Engineer: How does a helical minibinder cover a site where greasy methionines and aromatic rings lie among polar groups that need partners? The target is an HPt domain-containing protein from Sphingobacterium.

Target sequence: MKNYTILNPDVIQANMMNNRDMIRQFISLYLTQTPLDFEALKIAVANSDHTEIANKAHHIKPTMEYVGASDLRKKFQELEDYGKNKEDMEIILHYFTKTESFFQIFLQELKSYYDGISLGLLDENE

Starting binder: SPPEKAQKLIEKVFYAIFDNLEIMQDLEELLEELKGSVSSGEIKEAIKTIKEVIESFEELFKNLVELHNELIKAAAQ

A model of the two together, with the target as the first chain:
């Protein structure tokens, strides 16, 4: 199915043992926490704080894995590496801007998925 | 220090939710393995017990998510 380009519902369903109520609660947790995590990274980038960029990107990575957001996980891994290596901030900012676009799509997909579960419209046909 | 303690607790609860999920995943795998085993009275009782433990972890998962939400709200005040 072409509704999800960042999020992977098959990974979510497998990780949550196909438990619809748990999936709904797990996605609600992500809708609350991941914007806060991303904002902390955004502040670190705005402050040109390489150590904090690495730390904040490191904290976001595993949460992307649990929902099958492999492209985002990879982008946060690269931002972590850029922070650790003290990469030029012009390069980091460019890559962060690209990452932010993917993250906004991820949030839209999370909300769409959450609404589908809440309405009982979770569809195993992709 | 109290705001720092609240943020640390929020983080601990967040990670505890993932630990809870990992335990449930392991229990579901064990449950499926036992269901594929030769049936015995003791295997049937083990299956029943594991299902009850999984249900307890499901309830704990719900409570931890709610606690996280309440801690976020409290920290925002």
């Amino acid at each position: 199915m072409k509704n999800y380009t960042i999020l992977n519902p098959d990974v979510i369903q497998a990780n949550m043992m196909n438990n619809r109520d748990m999936i709904r609660q797990f996605i609600s947790l992500y809708l609350t926490q991941t914007p806060l995590d991303f904002e902390a990274l955004k502040i670190a980038v705005a402050n040109s704080d390489h150590t904090e960029i690495a730390n904040k990107a490191h904290h976001i990575k595993p949460t992307m894995e649990y929902v099958g957001a492999s492209d985002l996980r990879k982008k946060f891994q690269e931002l972590e590496d850029y922070g650790k290596n003290k990469e030029d901030m012009e390069i980091i900012l460019h890559y962060f801007t690209k990452t932010e676009s993917f993250f906004q799509i991820f949030l839209q997909e999370l909300k769409s998925y959450y609404d589908g579960i809440s309405l009982g419209l979770l569809d195993e046909n992709e | 220090s109290p705001p720092e303690k609240a943020q640390k607790l929020i983080e601990k609860v967040f990670y505890a939710i993932f630990d809870n999920l990992e335990i449930m995943q392991d229990l579901e795998e064990l449950l499926e393995e036992l269901k594929g085993s030769v049936s015995s009275g003791e295997i049937k009782e083990a299956i029943k017990t594991i299902k009850e433990v999984i249900e307890s972890f499901e309830e704990l998962f719900k409570n931890l998510v709610e606690l996280h939400n309440e801690l976020i709200k409290a920290a925002a005040q």

Analyst: It has to balance nonpolar fit with hydrogen bonding. All structures and binding changes here are a model's predictions, not measurements.

Engineer: The first round changes the binder's E to R at position 11, K to R at 62 and V to T at 65. E11 has no steady partner, K62 rests on target Q25, and V65 grazes target Q25 and S28. I only have budget for improvements. Does this qualify?

Analyst: It doesn't; predicted binding goes down. R11 forms a salt bridge with target D37 but nears the like-charged K56. T65 hydrogen-bonds to target Q25, which R62 scarcely reaches. Charge repulsion or the looser contact may outweigh the new bonds.

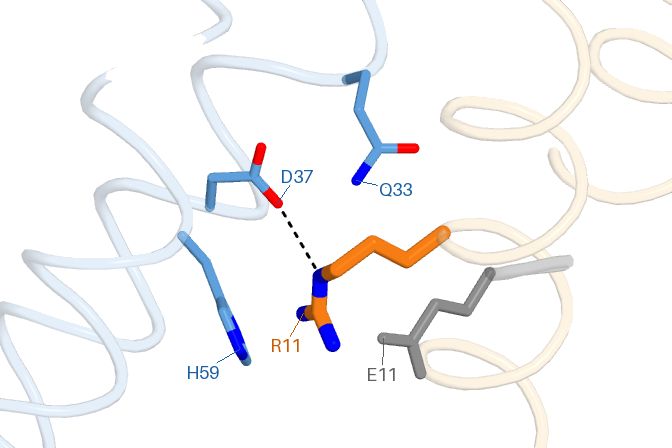
E to R at position 11 near target Q33, D37 and H59, with the old side chain gray, the new one orange and target residues blue. Only one of the repeated predictions is pictured each time, with dashes for its possible hydrogen bonds; a bond that most other predictions lack is treated as absent in the text.

Engineer: What happens to affinity with E to K at 11, F to L at 61 and K to S at 62? F61, on the second helix, lies against target M16, M22 and F26.

Analyst: Predicted affinity falls sharply, and the model cannot place the binder reliably. Losing the ring from that nonpolar cluster is a plausible cause, though not an isolated one.

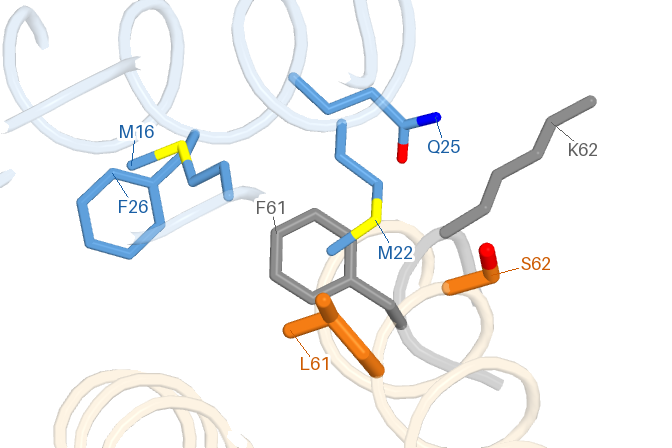
F to L at 61 and K to S at 62, with target M16, M22, Q25 and F26.

Engineer: Tell me whether M to F at 24 gains or loses affinity. M24, on the first helix, touches target M17 and M22.

Analyst: It loses heavily in the prediction. F24 touches the same methionines, so the contacts don't explain it. A rigid ring may fit them less well than a flexible chain.

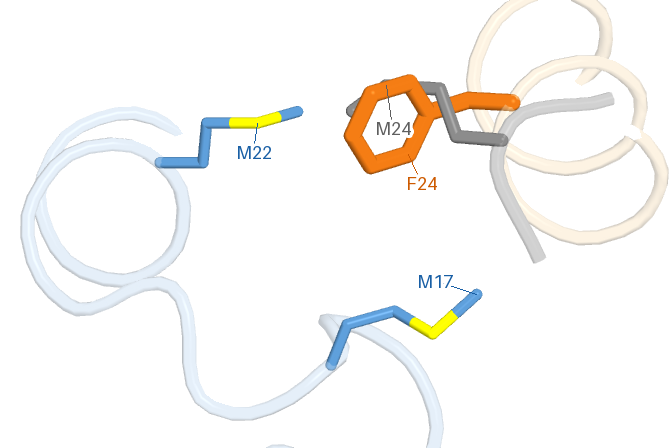
M to F at 24, with target M17 and M22.

Engineer: I to Q at 10, E to R at 11 and L to F at 21: good idea or bad? I10 brushes target Q33, and L21 sits against target M16, F26 and Y66.

Analyst: Bad idea; computed binding drops steeply, with no dependable placement. F21 may crowd the interface, but either other substitution could contribute.

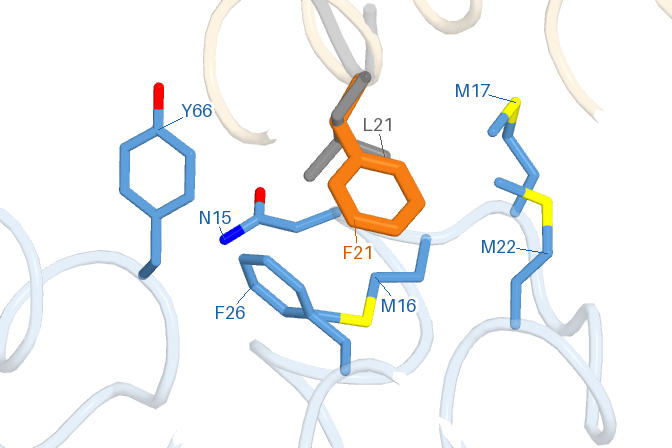
L to F at 21, with target M16, M22, F26 and Y66.

Engineer: Do Y to F at 15, F to L at 18 and E to S at 28 earn a place in my budget? Y15 grazes target H59, F18 meets target F26, Y30 and Y66, and E28 touches target M17.

Analyst: They don't; predicted binding goes down. F15 settles against target H59 and S28 keeps M17. L18 retains target F26 and Y66, adding a backbone hydrogen bond to the latter, but loses Y30. Thinner coverage of those rings may be the cost.

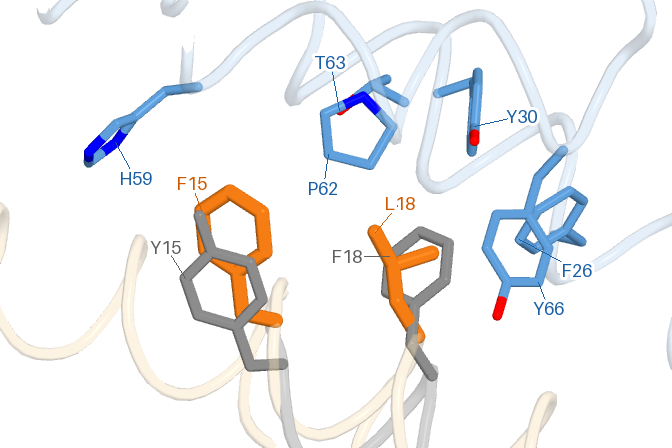
F to L at 18 and Y to F at 15, with target F26, Y30, H59 and Y66.

Engineer: What happens with K to T at 62 alone, replacing the lysine against target Q25?

Analyst: Predicted affinity rises, making this the best design so far. T62 keeps that contact and adds a hydrogen bond to it. Its short, branched side chain probably holds a hydroxyl in place beside the amide.

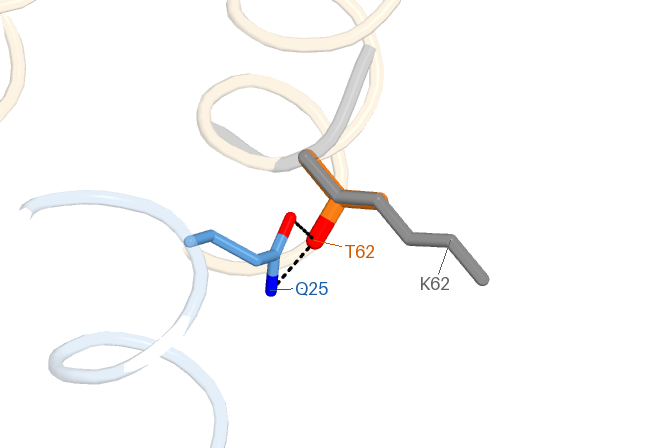
K to T at 62, with target Q25.

Engineer: Carrying T62 forward, tell me whether F to M at 18, Q to L at 25 and F to V at 61 gain or lose. Both rings cover the target's nonpolar patch, and binder Q25 hydrogen-bonds to the backbone of target N15.

Analyst: They lose a great deal of predicted affinity, and the binder's position becomes uncertain. Removing two rings and a polar link together probably strips away too much.

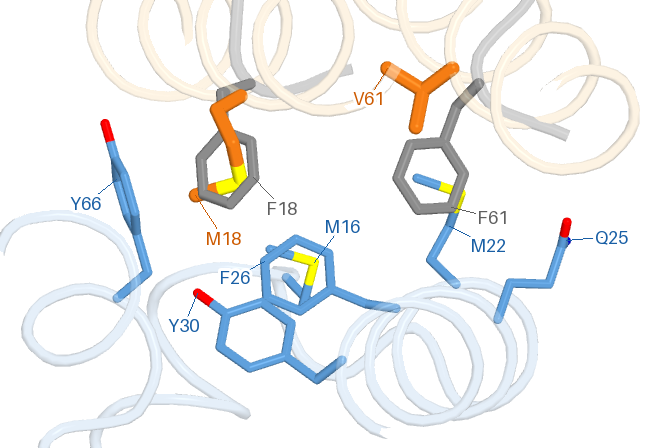
F to M at 18 and F to V at 61, with target M16, M22, F26, Y30 and Y66.

Engineer: Y to L at 15, E to Q at 58 and H to K at 68: good or bad? Here Y15 hydrogen-bonds to target H59, and E58 skims target N19 and M22. H68 lies along target L29, T32 and Q33, hydrogen-bonding to the last.

Analyst: Bad; modelled binding drops sharply, leaving no trustworthy arrangement. Disturbing two hydrogen-bonding rings at once could account for it.

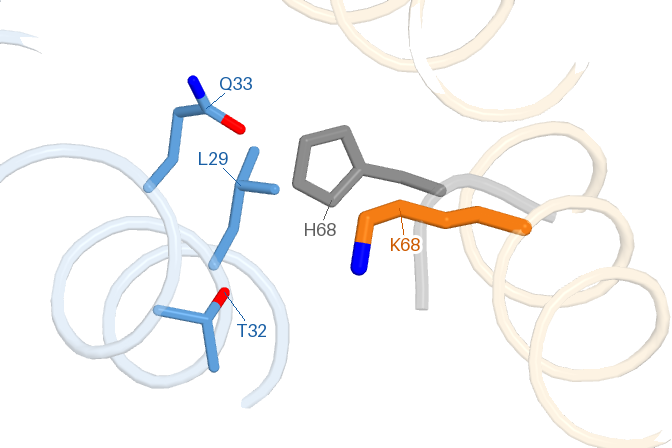
H to K at 68, with target L29, T32 and Q33.

Engineer: Does H to Q at 68 alone, replacing that same histidine, qualify as an improvement?

Analyst: It doesn't; predicted binding goes down. Q68 keeps target L29 and the hydrogen bond to Q33, but no longer fits snugly against T32 and Q33. The ring apparently supplies shape that an amide cannot.

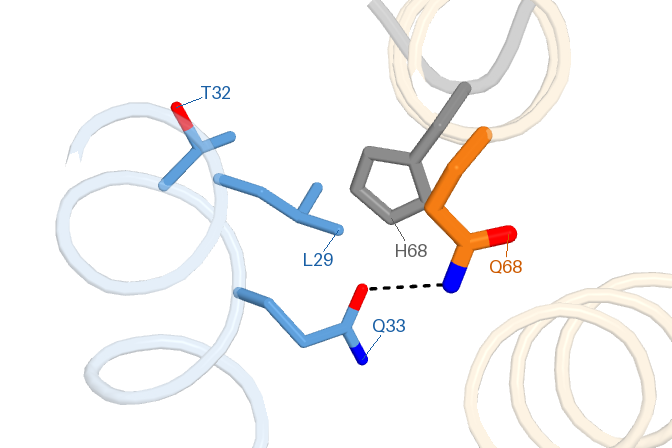
H to Q at 68, with target L29, T32 and Q33.

Engineer: What happens with L to M at 21? The leucine currently touches target M16 and F26.

Analyst: Computed affinity falls. M21 keeps target M16 but trades F26 for M22. A compact, branched side chain may suit this spot better than a long, flexible one.

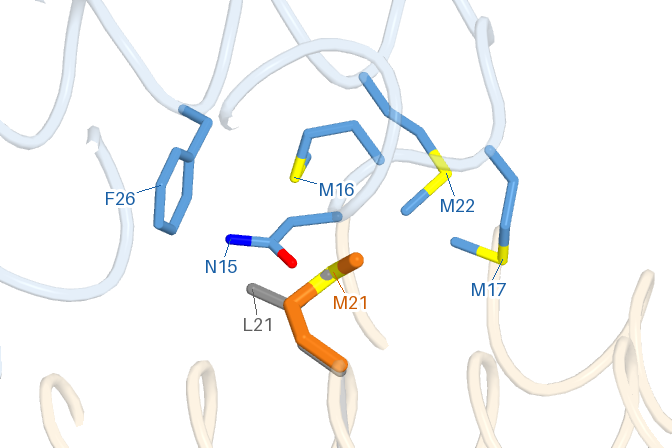
L to M at 21, with target M16, M22 and F26.

Engineer: Tell me whether F to L at 14, M to R at 24 and E to F at 28 gain or lose. F14 rests on target L29 and Q33, M24 on target M17 and M22, and E28 on target M17.

Analyst: They lose badly in the prediction, and the binder docks differently. L14 moves to target M16 and M22, R24 to Q33 and a salt bridge with D37, and F28 to L36. A charge facing the methionines may disfavor the original orientation.

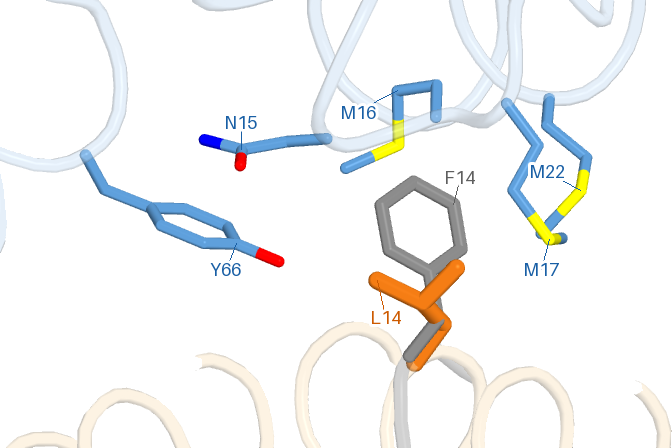
F to L at 14, with the binders overlaid beside target M16, M17, M22 and Y66.

Engineer: F to L at 18 by itself, where the ring meets target F26, Y30 and Y66: good idea or bad?

Analyst: Bad idea; predicted binding drops. L18 again misses target Y30, and binder Y15 loses its hydrogen bond to H59. Leucine seems unable to span all three target rings.

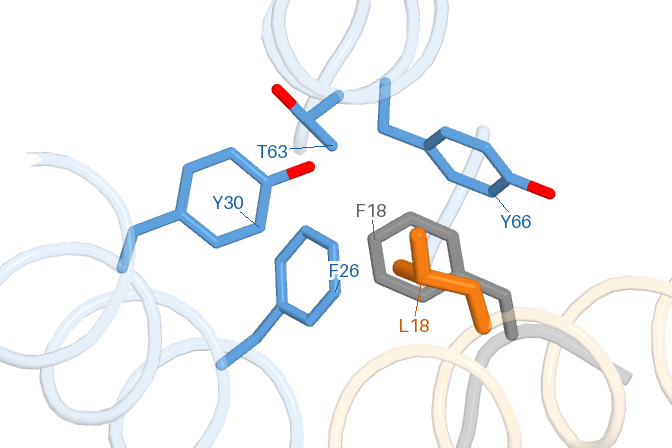
F to L at 18, with target F26, Y30, T63 and Y66.

Engineer: Are F to Y at 14, E to D at 22 and Q to N at 25 worth my budget? F14 touches target L29 and Q33, E22 has no steady partner, and binder Q25 bonds to the backbone of target N15.

Analyst: They are; predicted binding goes up, so this becomes the best design so far. Y14 adds target T63, N25 preserves the backbone bond, and D22 leans on target Y66 and hydrogen-bonds to it. The shorter acid may be better placed for that hydroxyl, though the credit can't be divided.

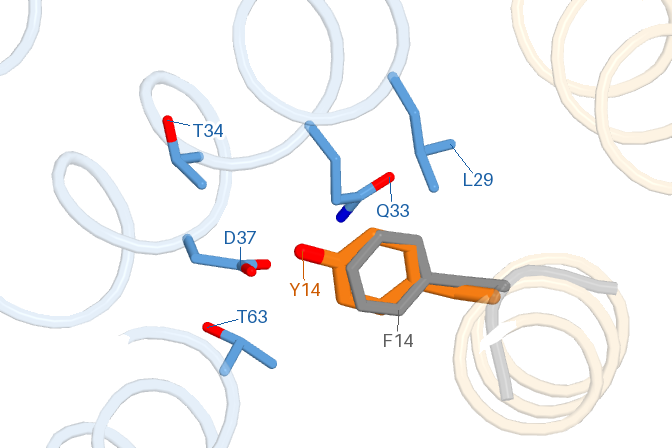
F to Y at 14, with target L29, Q33 and T63.

Engineer: On that design, what happens with Y to H at 15, F to I at 18 and E to D at 28? Y15 bonds to the backbone of target H59, F18 covers target F26, Y30, T63 and Y66, and E28 touches target M17.

Analyst: Predicted affinity falls steeply. H15 touches target H59 without the bond, D28 keeps M17, and I18 retains only Y66. Uncovering the aromatic patch is the likeliest cause.

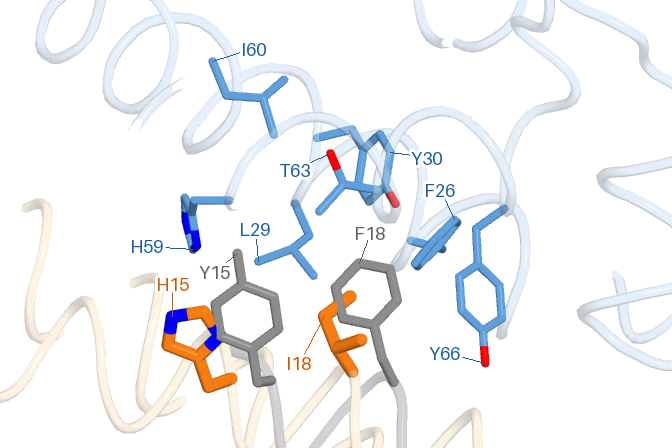
F to I at 18 and Y to H at 15, with target F26, Y30, H59 and Y66.

Engineer: Tell me whether Y to V at 15, M to L at 24 and F to V at 61 gain or lose. Y15 holds that backbone bond, M24 meets target M17 and M22, and F61 spans target M16, M22, Q25 and F26.

Analyst: They lose much of the computed affinity, with no reliable docking. Valine probably cannot fill the space either ring leaves.

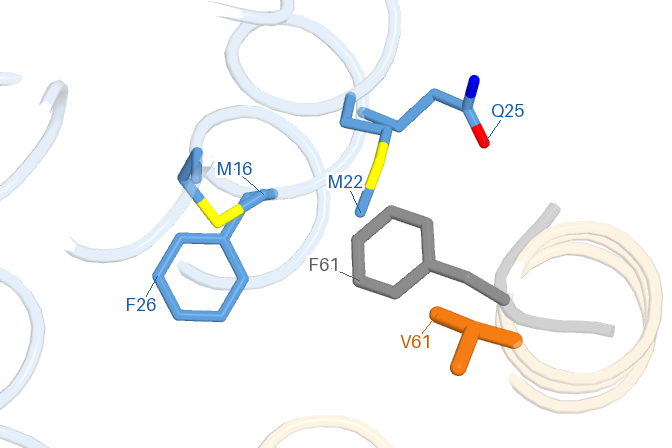
F to V at 61, with the variant laid onto the earlier pose beside target M16, M22, Q25 and F26.

Engineer: I to V at 17, E to Q at 28 and I to M at 72: good or bad? They touch target L29, M17 and T32, respectively.

Analyst: Neither, really; predicted binding holds about steady, so they aren't kept. All three contacts survive, V17 adds target F26 and M72 adds L36, while binder H68 loosens against Q33. The small changes may cancel.

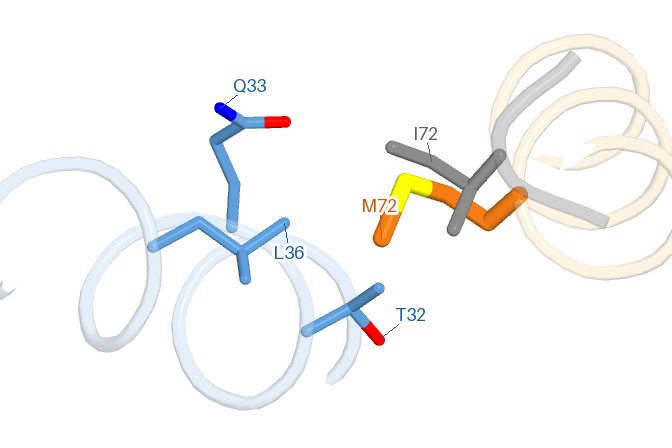
I to M at 72, with target T32, Q33 and L36.

Engineer: Do F to M at 18, E to W at 58 and H to L at 68 make my budget? F18 covers the target's aromatic patch, E58 skims target N19 and M22, and H68 meets target L29 and Q33.

Analyst: They don't; predicted binding goes far down, and the placement is doubtful. Positions 18 and 68 each suffer from a lone substitution, so the tryptophan needn't be responsible.

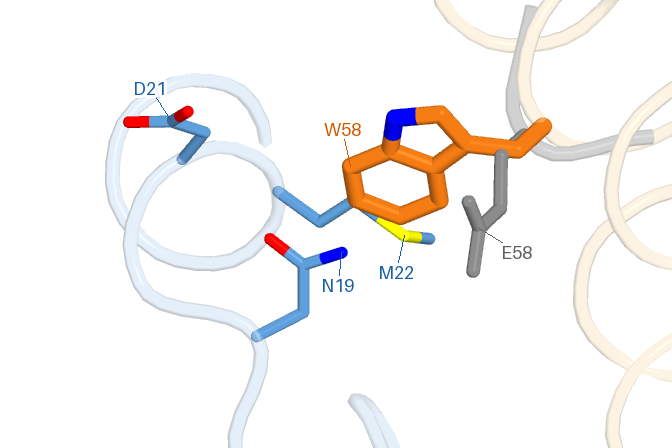
E to W at 58, with the variant laid onto the earlier pose beside target N19, D21 and M22.

Engineer: What happens with L to V at 21, E to Q at 28 and V to I at 65? L21 touches target M16 and F26, E28 target M17, and V65 target Q25.

Analyst: Predicted affinity rises, and this is now the best design so far. V21 touches target M16 and Y66, while Q28 and I65 keep their partners. Binder I54 and E58 reach target M17, and N25 shifts its bond from the backbone of N15 to the side chain. The smaller valine may let the helices settle closer, but no substitution is isolated.

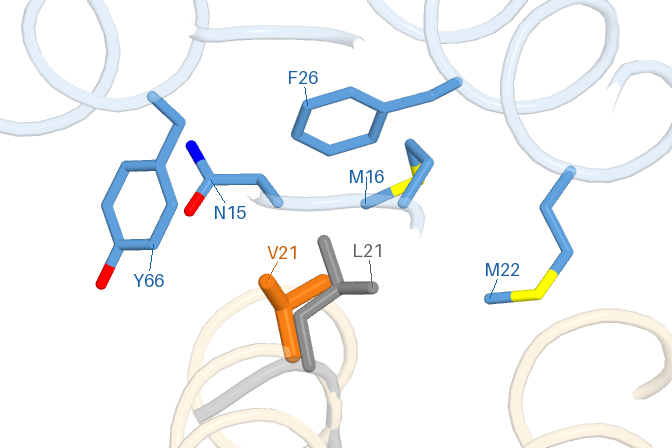
L to V at 21, with target M16, F26 and Y66.

Engineer: From there, tell me whether K to E at 5, M to L at 24 and E to Q at 58 gain or lose. K5 has no steady partner, and the other two touch target M17 and M22.

Analyst: Neither; predicted affinity is essentially unchanged, so they aren't kept. E5 stays unengaged, Q58 keeps both methionines and L24 keeps only M17. Position 58 seems not to need its charge.

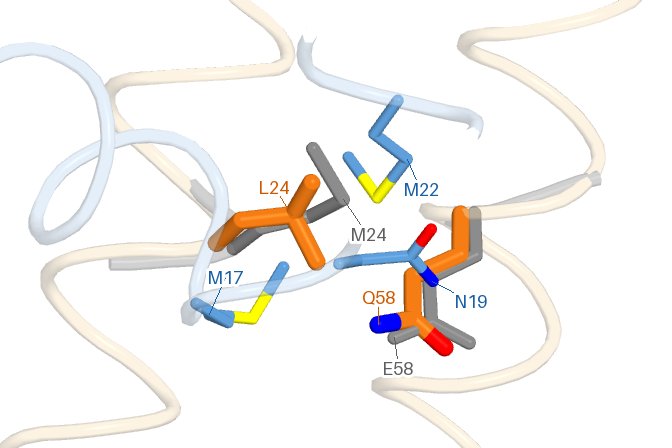
E to Q at 58 and M to L at 24, with target M17, N19 and M22.

Engineer: Which design is best overall?

Analyst: The one carrying Y14, V21, D22, N25, Q28, T62 and I65. Its modelled interface is confident, and its predicted binding is far better than at the start.

Final binder: SPPEKAQKLIEKVYYAIFDNVDIMNDLQELLEELKGSVSSGEIKEAIKTIKEVIESFEELFTNLIELHNELIKAAAQ

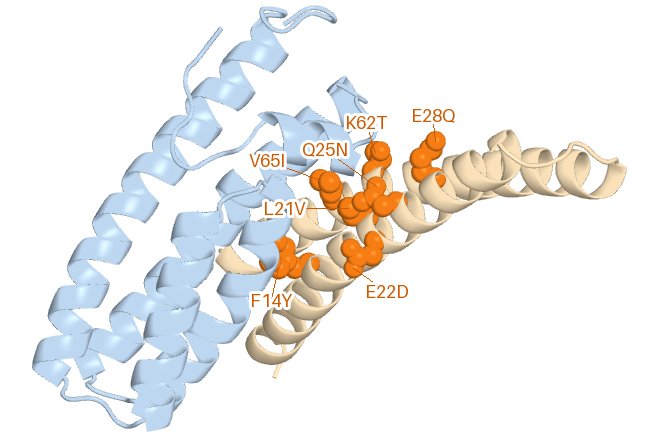
The final complex, with the target pale blue, the binder pale orange and side chains that differ from the start as orange spheres.

Engineer: So what does this target want?

Analyst: The predictions favor an aromatic core, with binder F18 across target F26, Y30 and Y66, and binder F61 against target M16, M22 and F26. The case for F61 is weaker, since it never changes alone. Beside them, they favor a branched aliphatic residue at 21 and a non-aromatic, nonpolar one at 24.

Around that core, they favor T62 hydrogen-bonding to target Q25 and H68 fitting against target L29 and Q33. The best design also has Y14 on target L29, Y15 bonding to H59, D22 to Y66 and N25 to N15, though none is tested singly.

They argue against replacing the core rings with aliphatic side chains, putting a ring at 24, lengthening 21, or trading the histidine at 68 for an amide.